User: Which surface does this nanobody cover on its target, a type IV Mrr restriction endonuclease domain protein from Alphaproteobacteria?
Target: MINGEAARRKVATAFAEAVDELVRDRMDGLVEEPDITSRLGQRLEDRFDGQILAGHRVRVISETVTSHGRGSLEKPLGADLYVALSVEDACGLTTTKGVLIQAKRRDRLDPAGLSKQCRRMMHVTRKGSVAWIYTRTGVDVVRATDTTKKEWPVLSASQFFDAVLKCTLGDLRRVPNGSFGNRRALKAMLEKMGADNAIWLELQEQ
Starting nanobody: QVQLQESGGGLVQAGGSLRLSCAASGSVSGIKDMGWYRQAPGKQREFVAISDSGSTSYAGSVKGRFTISRDNAKNTVYLQMNSLEPEDTAVYYCNVLTRDNMYWGQGTQVTVSA

Predicted starting complex, target first:
């Protein structure tokens, strides 16, 4: 998706640092997972929207479920967060990856329960489903397919964003319709995927 | 790879104490946190305690009775269990998070008799 390994890794690290910092700041034991996850969109907007990162202009929009949209949660796929990541190259060609995320605090982790939630998400997207584990040092990521194993391979947040940007993680079909910035399309994905929060990140090569 | 060796389980009367140990060996430089889960007969595995970089967390059911500690030089985590009750009877599992993986121990049986 991004041209050049160095640029891709810089972008992945920058997004990971912002996510990890938000989580670290809120893991002091007084904050439950939904209060952390619901703030990710605004943090990414504040940090990156309109900024240039490794030769790419960044744009960010986000949506959350209101009480009126909770009907989809009663048929839950188990997701806390949906992330779409788009890269537009210099020729104007856009590639988008969608990721469906179940988030858990490390000190609230129930492995069997998480595995059950991940299996439900895999019915929607197998390659696009992950668990984010919130720790005192940031976010650790487990692929949904790995939550049934005896030992769970773990990615850092940086490795997670790098994997999405190099197309080894995420789903090309579970993406918002139309061009970046369409909040109605993002909200439709939030409801369709059964997620409480949705974030759409765009990188436009300059 | 990380290998985990648990010890310290056994049979104890209600009101008694036990100390569990879990020693990690192998590629231990990447350990982020170490902790304990337990599984009582017929129940799901549940969180007990976790120790990371100078911070600890406990399940509500064990707070005040159990103390987790960590010897970073030996890559070993301990669970001091005081005022044991029959409800604490379970297999206790060491759980270790590294930069690359999450590991589970084989488990050690703790039995608390009335």
């Amino acid at each position: 998706m991004i041209n050049g390994e160095a640029a891709r890794r810089k972008v992945a690290t920058a997004f990971a640092e912002a996510v990890d910092e938000l989580v670290r700041d809120r893991m002091d034991g007084l904050v439950e997972e939904p209060d952390i996850t619901s703030r990710l969109g605004q943090r990414l907007e504040d940090r990156f929207d309109g900024q240039i990162l490794a030769g790419h202009r960044v744009r960010v929009i986000s949506e959350t479920v209101t009480s009126h949209g909770r009907g989809s949660l009663e048929k839950p796929l188990g997701a806390d967060l949906y992330v779409a990541l788009s890269v537009e190259d210099a020729c104007g060609l856009t590639t988008t990856k969608g990721v469906l995320i179940q988030a858990k605090r490390r000190d609230r982790l129930d492995p069997a329960g998480l595995s059950k939630q991940c299996r439900r998400m895999m019915h929607v997207t197998r390659k696009g489903s992950v668990a984010w584990i919130y720790t005192r040092t940031g976010v650790d990521v487990v692929r949904a397919t790995d939550t049934t194993k005896k030992e769970w391979p773990v990615l850092s947040a940086s490795q997670f964003f790098d994997a999405v940007l190099k197309c080894t993680l995420g789903d090309l079909r579970r993406v918002p319709n139309g061009s970046f910035g369409n909040r109605r399309a993002l909200k439709a994905m939030l409801e369709k995927m059964g997620a409480d929060n949705a974030i759409w990140l765009e990188l436009q090569e300059q | 790879q990380v290998q985990l060796q648990e010890s310290g389980g056994g049979l104890v009367q209600a009101g008694g104490s036990l100390r569990l140990s879990c020693a990690a060996s192998g590629s231990v430089s990447g350990i982020k946190d170490m902790g304990w889960y337990r599984q009582a007969p017929g129940k799901q595995r549940e969180f007990v305690a976790i120790s990371d970089s100078g911070s600890t967390s406990y399940a509500g059911s064990v707070k005040g009775r159990f103390t987790i500690s960590r010897d970073n030089a030996k890559n070993t985590v301990y669970l001091q269990m005081n005022s044991l009750e029959p409800e604490d009877t379970a297999v206790y599992y060491c759980n270790v998070l590294t930069r690359d993986n999450m590991y589970w121990g084989q488990g050690t049986q703790v039995t608390v008799s009335a």

Expert: It covers the target's R106 to P111, a patch around R136 and D140, and a loop running through E151 to V154. Numbering is sequential along each chain, without an antibody scheme; residues named here are the binder's up to 104 and the target's from 106. All structures and binding effects described are computed predictions, not measurements.

User: Binder D52 forms a salt bridge with target R136, and L97 rests against R106 and V154. Is D52S/L97S predicted to be a weaker or stronger partner?

Expert: Much weaker, it appears, so the starting design stays. The serines only graze R136 and R106, and binder K32 loses its hydrogen bond to T137. Losing a charge pair and a hydrophobic side chain could both contribute.

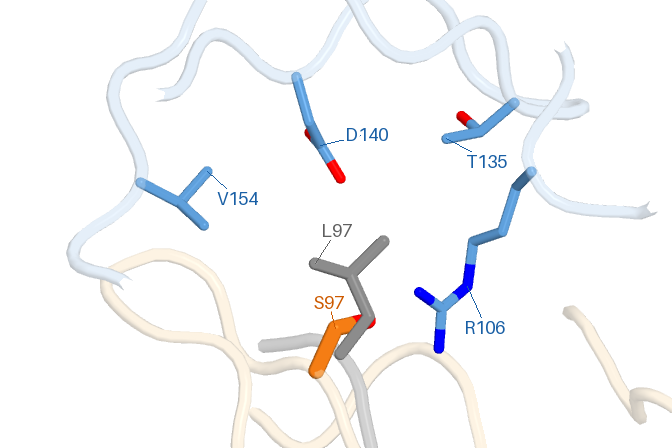
L97S near target R106, D140 and V154, with the old side chain gray, the new one orange and target residues blue. These views use one predicted model apiece and draw its polar contacts as dashes; the text goes by what most predictions agree on, which may be fewer bonds.

User: Binder D33 pairs with R106, and Y103 lies against E151. Would D33E/L97M/Y103K be expected to bind less or more avidly?

Expert: Less avidly, in the prediction. E33 keeps the salt bridge, K103 adds one with E151, and M97 trades V154 for D140. However, binder hydrogen bonds to T137 and D107 disappear, so the longer side chains may shift the fit.

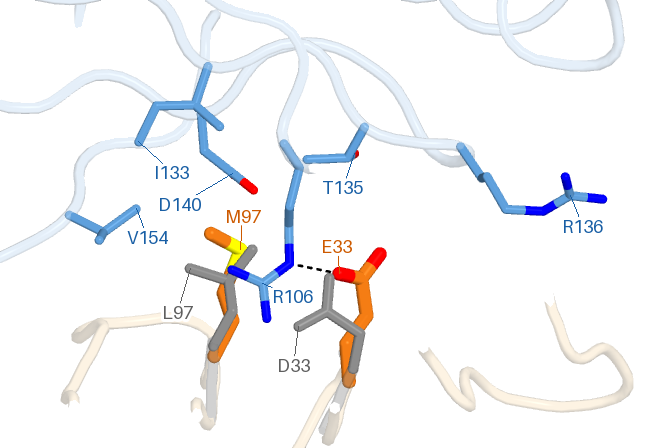
L97M and D33E near target R106, R136, D140 and V154.

User: Next to L97, binder T98 only brushes V154. Would L97P/T98M/Y103K raise or lower predicted binding?

Expert: Lower it sharply, most likely. No reliable bound arrangement emerges, so there are no contacts to interpret. Proline restricts the backbone and might distort the binder's CDR3 loop, though its effect is not isolated.

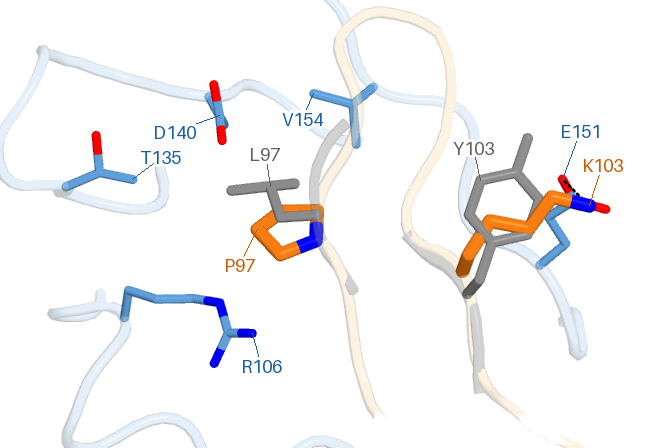
L97P and Y103K with target R106, D140, E151 and V154.

User: Binder I50 leans on R106, which V96 hardly reaches. Does I50L/V96P make the modelled association less stable?

Expert: Yes, far less stable, and the starting design remains the best design so far. L50 has no consistent target contact and P96 stays marginal, although binder R99 gains a salt bridge with D140. Proline may disturb the base of CDR3, or leucine's different branching may fit poorly.

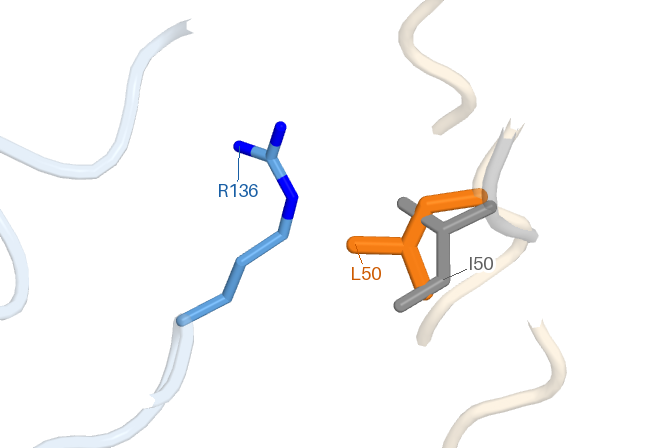
I50L with target R136, the old binder laid onto the new pose.

User: Binder S57 hydrogen-bonds to D107, and N101 skims E151 through V154. Is S57T/N101T a weaker or stronger partner?

Expert: Stronger, by prediction, and both mutations carry forward. T57 hydrogen-bonds to R136 instead, while T101 still only skims the loop. Binder framework residues Q44 and R45 now meet D110 and P111, so a small change in seating may explain the gain.

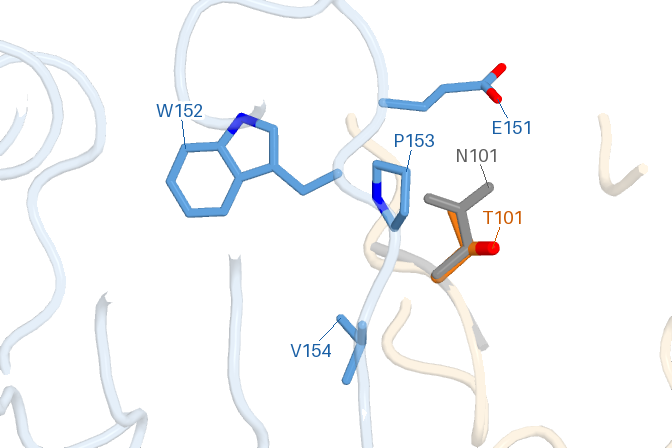
N101T beside target E151, W152, P153 and V154.

User: Binder D100 makes a backbone-to-backbone hydrogen bond with V154, and Y103 still touches E151. Does D100G/Y103A bind less or more avidly than the best design so far?

Expert: More avidly, the prediction says, so both are kept. Both contacts survive the smaller residues. Binder T101 gains hydrogen bonds to E151 and the W152 backbone, and L97 reaches D140, though T57 loses its bond to R136. Trimming these side chains may let CDR3 settle closer.

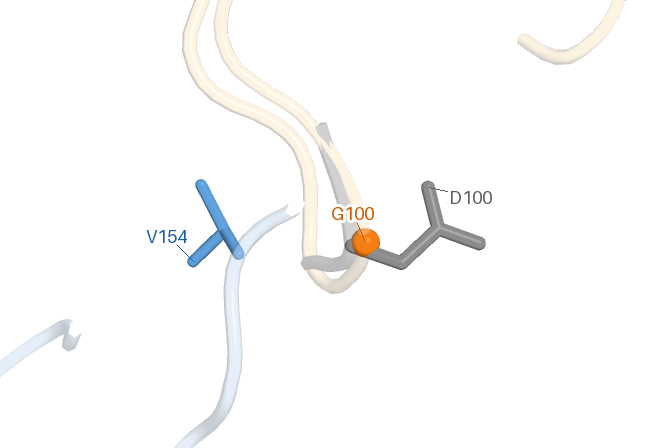
D100G beside target V154.

User: Binder S55 hydrogen-bonds to R136, and G100 holds the V154 backbone. Would S55Q/G100S be expected to raise or lower binding?

Expert: Neither; it would likely leave binding unchanged, so neither is adopted. Q55 keeps the hydrogen bond and also lies along R136, while S100 keeps the backbone bond. Both positions seem to tolerate these neutral polar residues.

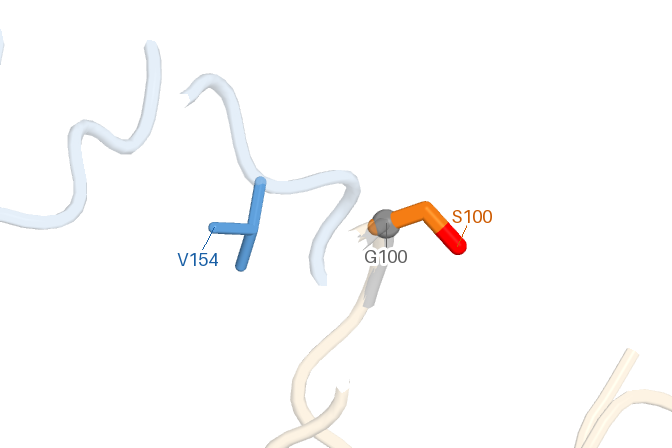
G100S beside target V154.

User: Besides the S55 bond to R136, binder T57 sits against D107 and R99 grazes V154. Does S55T/T57I/R99F make the association less stable?

Expert: Yes, it is predicted to be less stable and is dropped. T55 touches R136 without the hydrogen bond, I57 scarcely reaches D107 or R136, and F99 stays peripheral. This charged patch probably offers little to added hydrophobic groups.

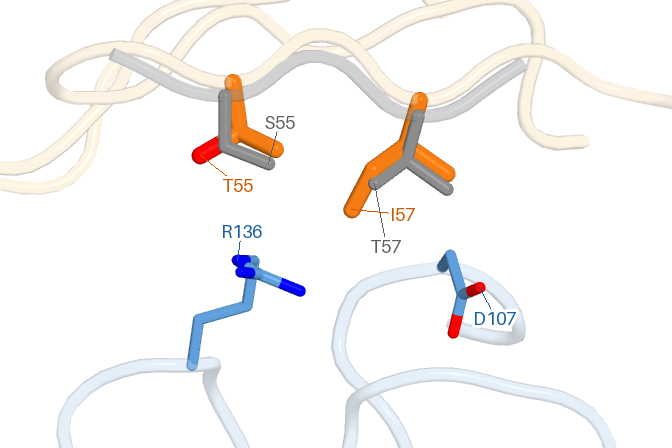
T57I and S55T near target D107 and R136.

User: Binder D52 now only brushes R136. M102 contacts R106, L109 and W152, and bonds to the W152 backbone. Is D52E/M102F a weaker or stronger partner?

Expert: Weaker, the model suggests, so it is set aside. E52 bonds to the R136 backbone, and F102 keeps methionine's contacts and adds P111. Yet binder Q44, R45 and L97 lose D110, P111 and D140, respectively. The added bulk may displace neighboring contacts.

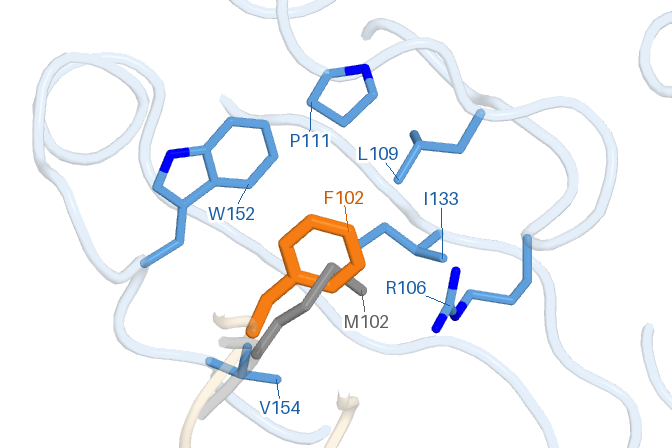
M102F among target R106, L109, P111, I133, W152 and V154.

User: Binder L97 lies among R106, D140 and V154, with D52 at the edge of R136 and G100 bonded to V154. Does D52Q/L97E/G100L bind less or more avidly?

Expert: Far less avidly, as computed, and it is discarded. Q52 rests on R136 and L100 keeps the backbone bond. E97 forms a salt bridge with R106 but also approaches the negative D140. Repulsion and lost hydrophobic contact plausibly outweigh the new pairing.

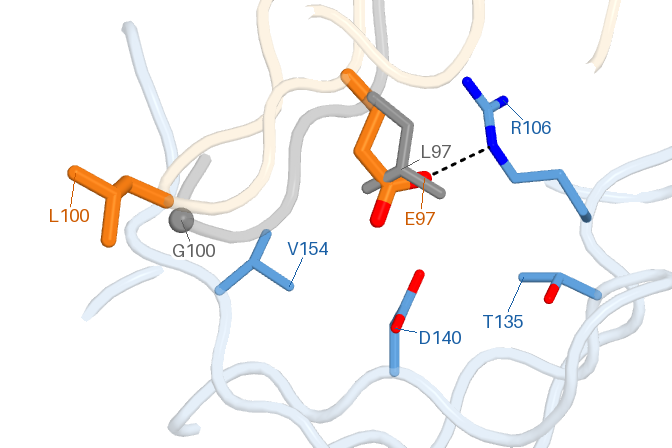
L97E and G100L near target R106, D140 and V154.

User: Binder A103 touches E151, and G100 still has its V154 bond. Would G100P/A103S raise or lower predicted binding?

Expert: Lower it greatly, most likely, so neither is kept. P100 retains the backbone bond and S103 adds a hydrogen bond to E151, but binder T101 loses its bond to the W152 backbone. A rigid proline may hold the neighboring residue out of position.

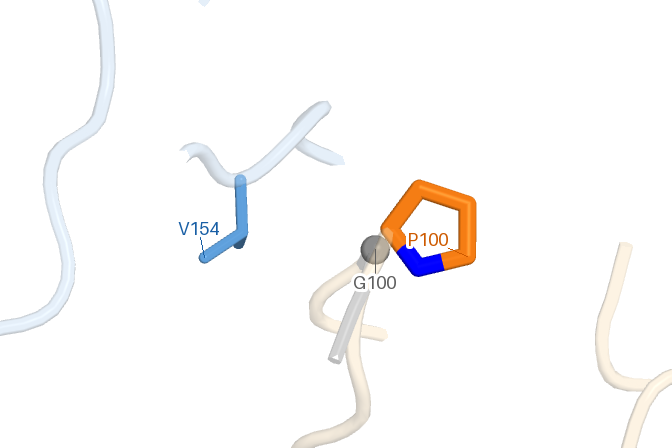
G100P beside target V154.

User: Binder T101 bonds to E151 and the W152 backbone, and L97 contacts R106, D140 and V154. Does L97F/T101P make the modelled association less stable?

Expert: Yes, much less stable, and the best design so far stands. The prediction finds no dependable placement for the binder. Proline removes threonine's hydroxyl and constrains CDR3, which could be responsible, but phenylalanine's share cannot be separated.

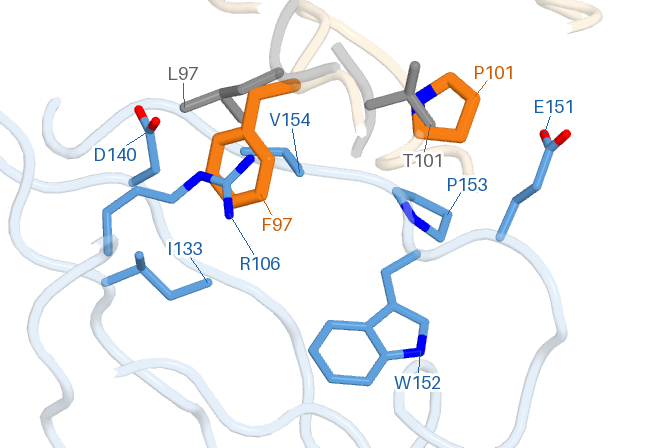
L97F and T101P with target R106, D140, E151, W152 and V154.

User: With those same L97 and T101 contacts, and A103 against E151, is L97W/T101W/A103R a weaker or stronger partner?

Expert: Stronger, according to the prediction, and all three carry forward. W97 keeps leucine's partners, adds L109, I133, V142 and W152, and hydrogen-bonds to D140. Its broad ring and polar NH seem suited to a hydrophobic pocket with an acidic rim. W101 gives up threonine's hydrogen bonds but lies across E151, W152 and P153, while R103 forms a salt bridge with E151. No mutation can take sole credit.

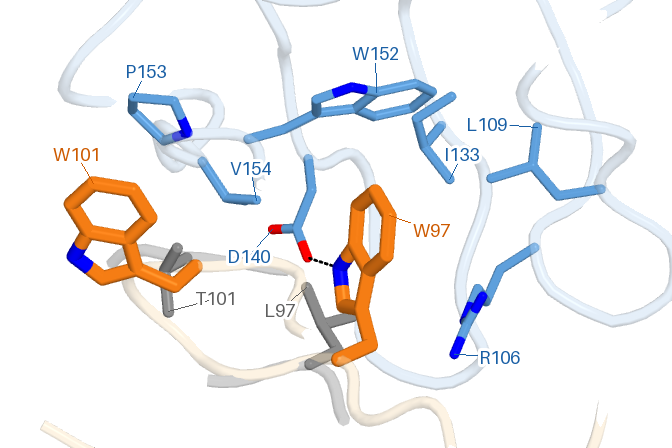
L97W and T101W among target R106, L109, I133, D140, W152, P153 and V154.

User: Binder S55 now rests against R136, and G100 still bonds to V154. Does S55M/G100P bind less or more avidly than this new best design?

Expert: Less avidly, by prediction, so it is not adopted. Both contacts persist, and binder K32 even gains a hydrogen bond to T135. The contacts do not explain the loss, though both mutants containing P100 fare worse, hinting at backbone strain.

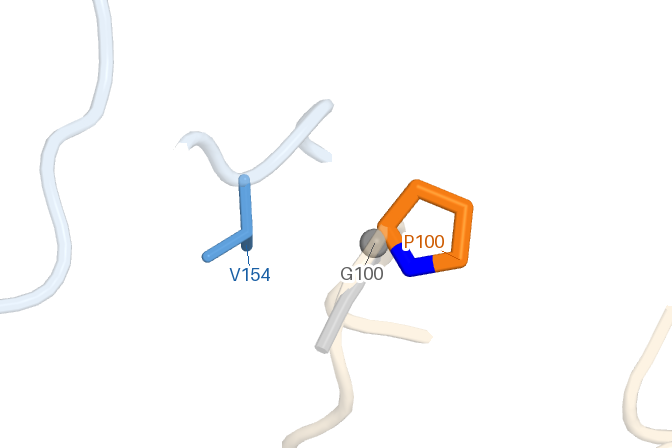
G100P next to target V154.

User: Binder T57 touches D107, and R99 only grazes V154. Would T57S/R99L be expected to raise or lower binding?

Expert: Neither; predicted binding is about the same, and the design stays as it is. S57 keeps D107 and bonds to its backbone, while L99 makes no lasting contact. Either small hydroxyl residue seems to serve at 57, and R99 apparently contributes little.

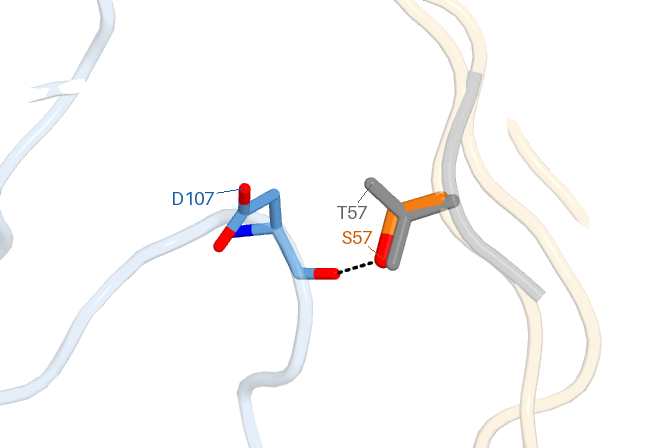
T57S beside target D107.

User: Which design is best overall?

Expert: The one carrying S57T/L97W/D100G/N101W/Y103R relative to the start. It is predicted to bind far better, with a confidently modelled interface.
Final nanobody: QVQLQESGGGLVQAGGSLRLSCAASGSVSGIKDMGWYRQAPGKQREFVAISDSGSTTYAGSVKGRFTISRDNAKNTVYLQMNSLEPEDTAVYYCNVWTRGWMRWGQGTQVTVSA

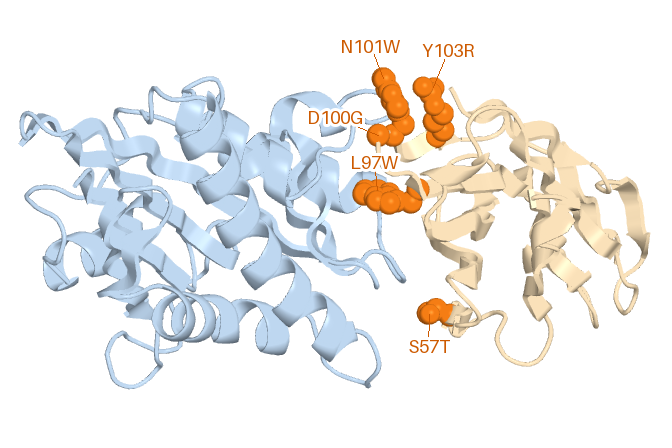
The whole final complex, with the target pale blue, the binder pale orange and side chains that differ from the start as orange spheres.

User: What does this target want from a binder?

Expert: The predictions favor tryptophan at binder 97, filling the pocket lined by the target's L109, I133, V142, W152 and V154 while bonding to D140. They favor a CDR3 that pairs with the target's backbone, through glycine or serine at 100 and methionine at 102, together with tryptophan at 101 and arginine at 103 facing E151.

Around that core, the favored design keeps binder K32 paired with D140, and D33, I50 and N95 around R106. Small polar residues at 52, 55 and 57 face R136 and D107, while framework Y37, F47 and W104 cover D107, L109 and P111.

The predictions disfavor proline in CDR3, serine or glutamate at 97, and added hydrophobic bulk at 55, 57 or 102. Each of these appears only alongside other mutations, so the individual effects remain inferences.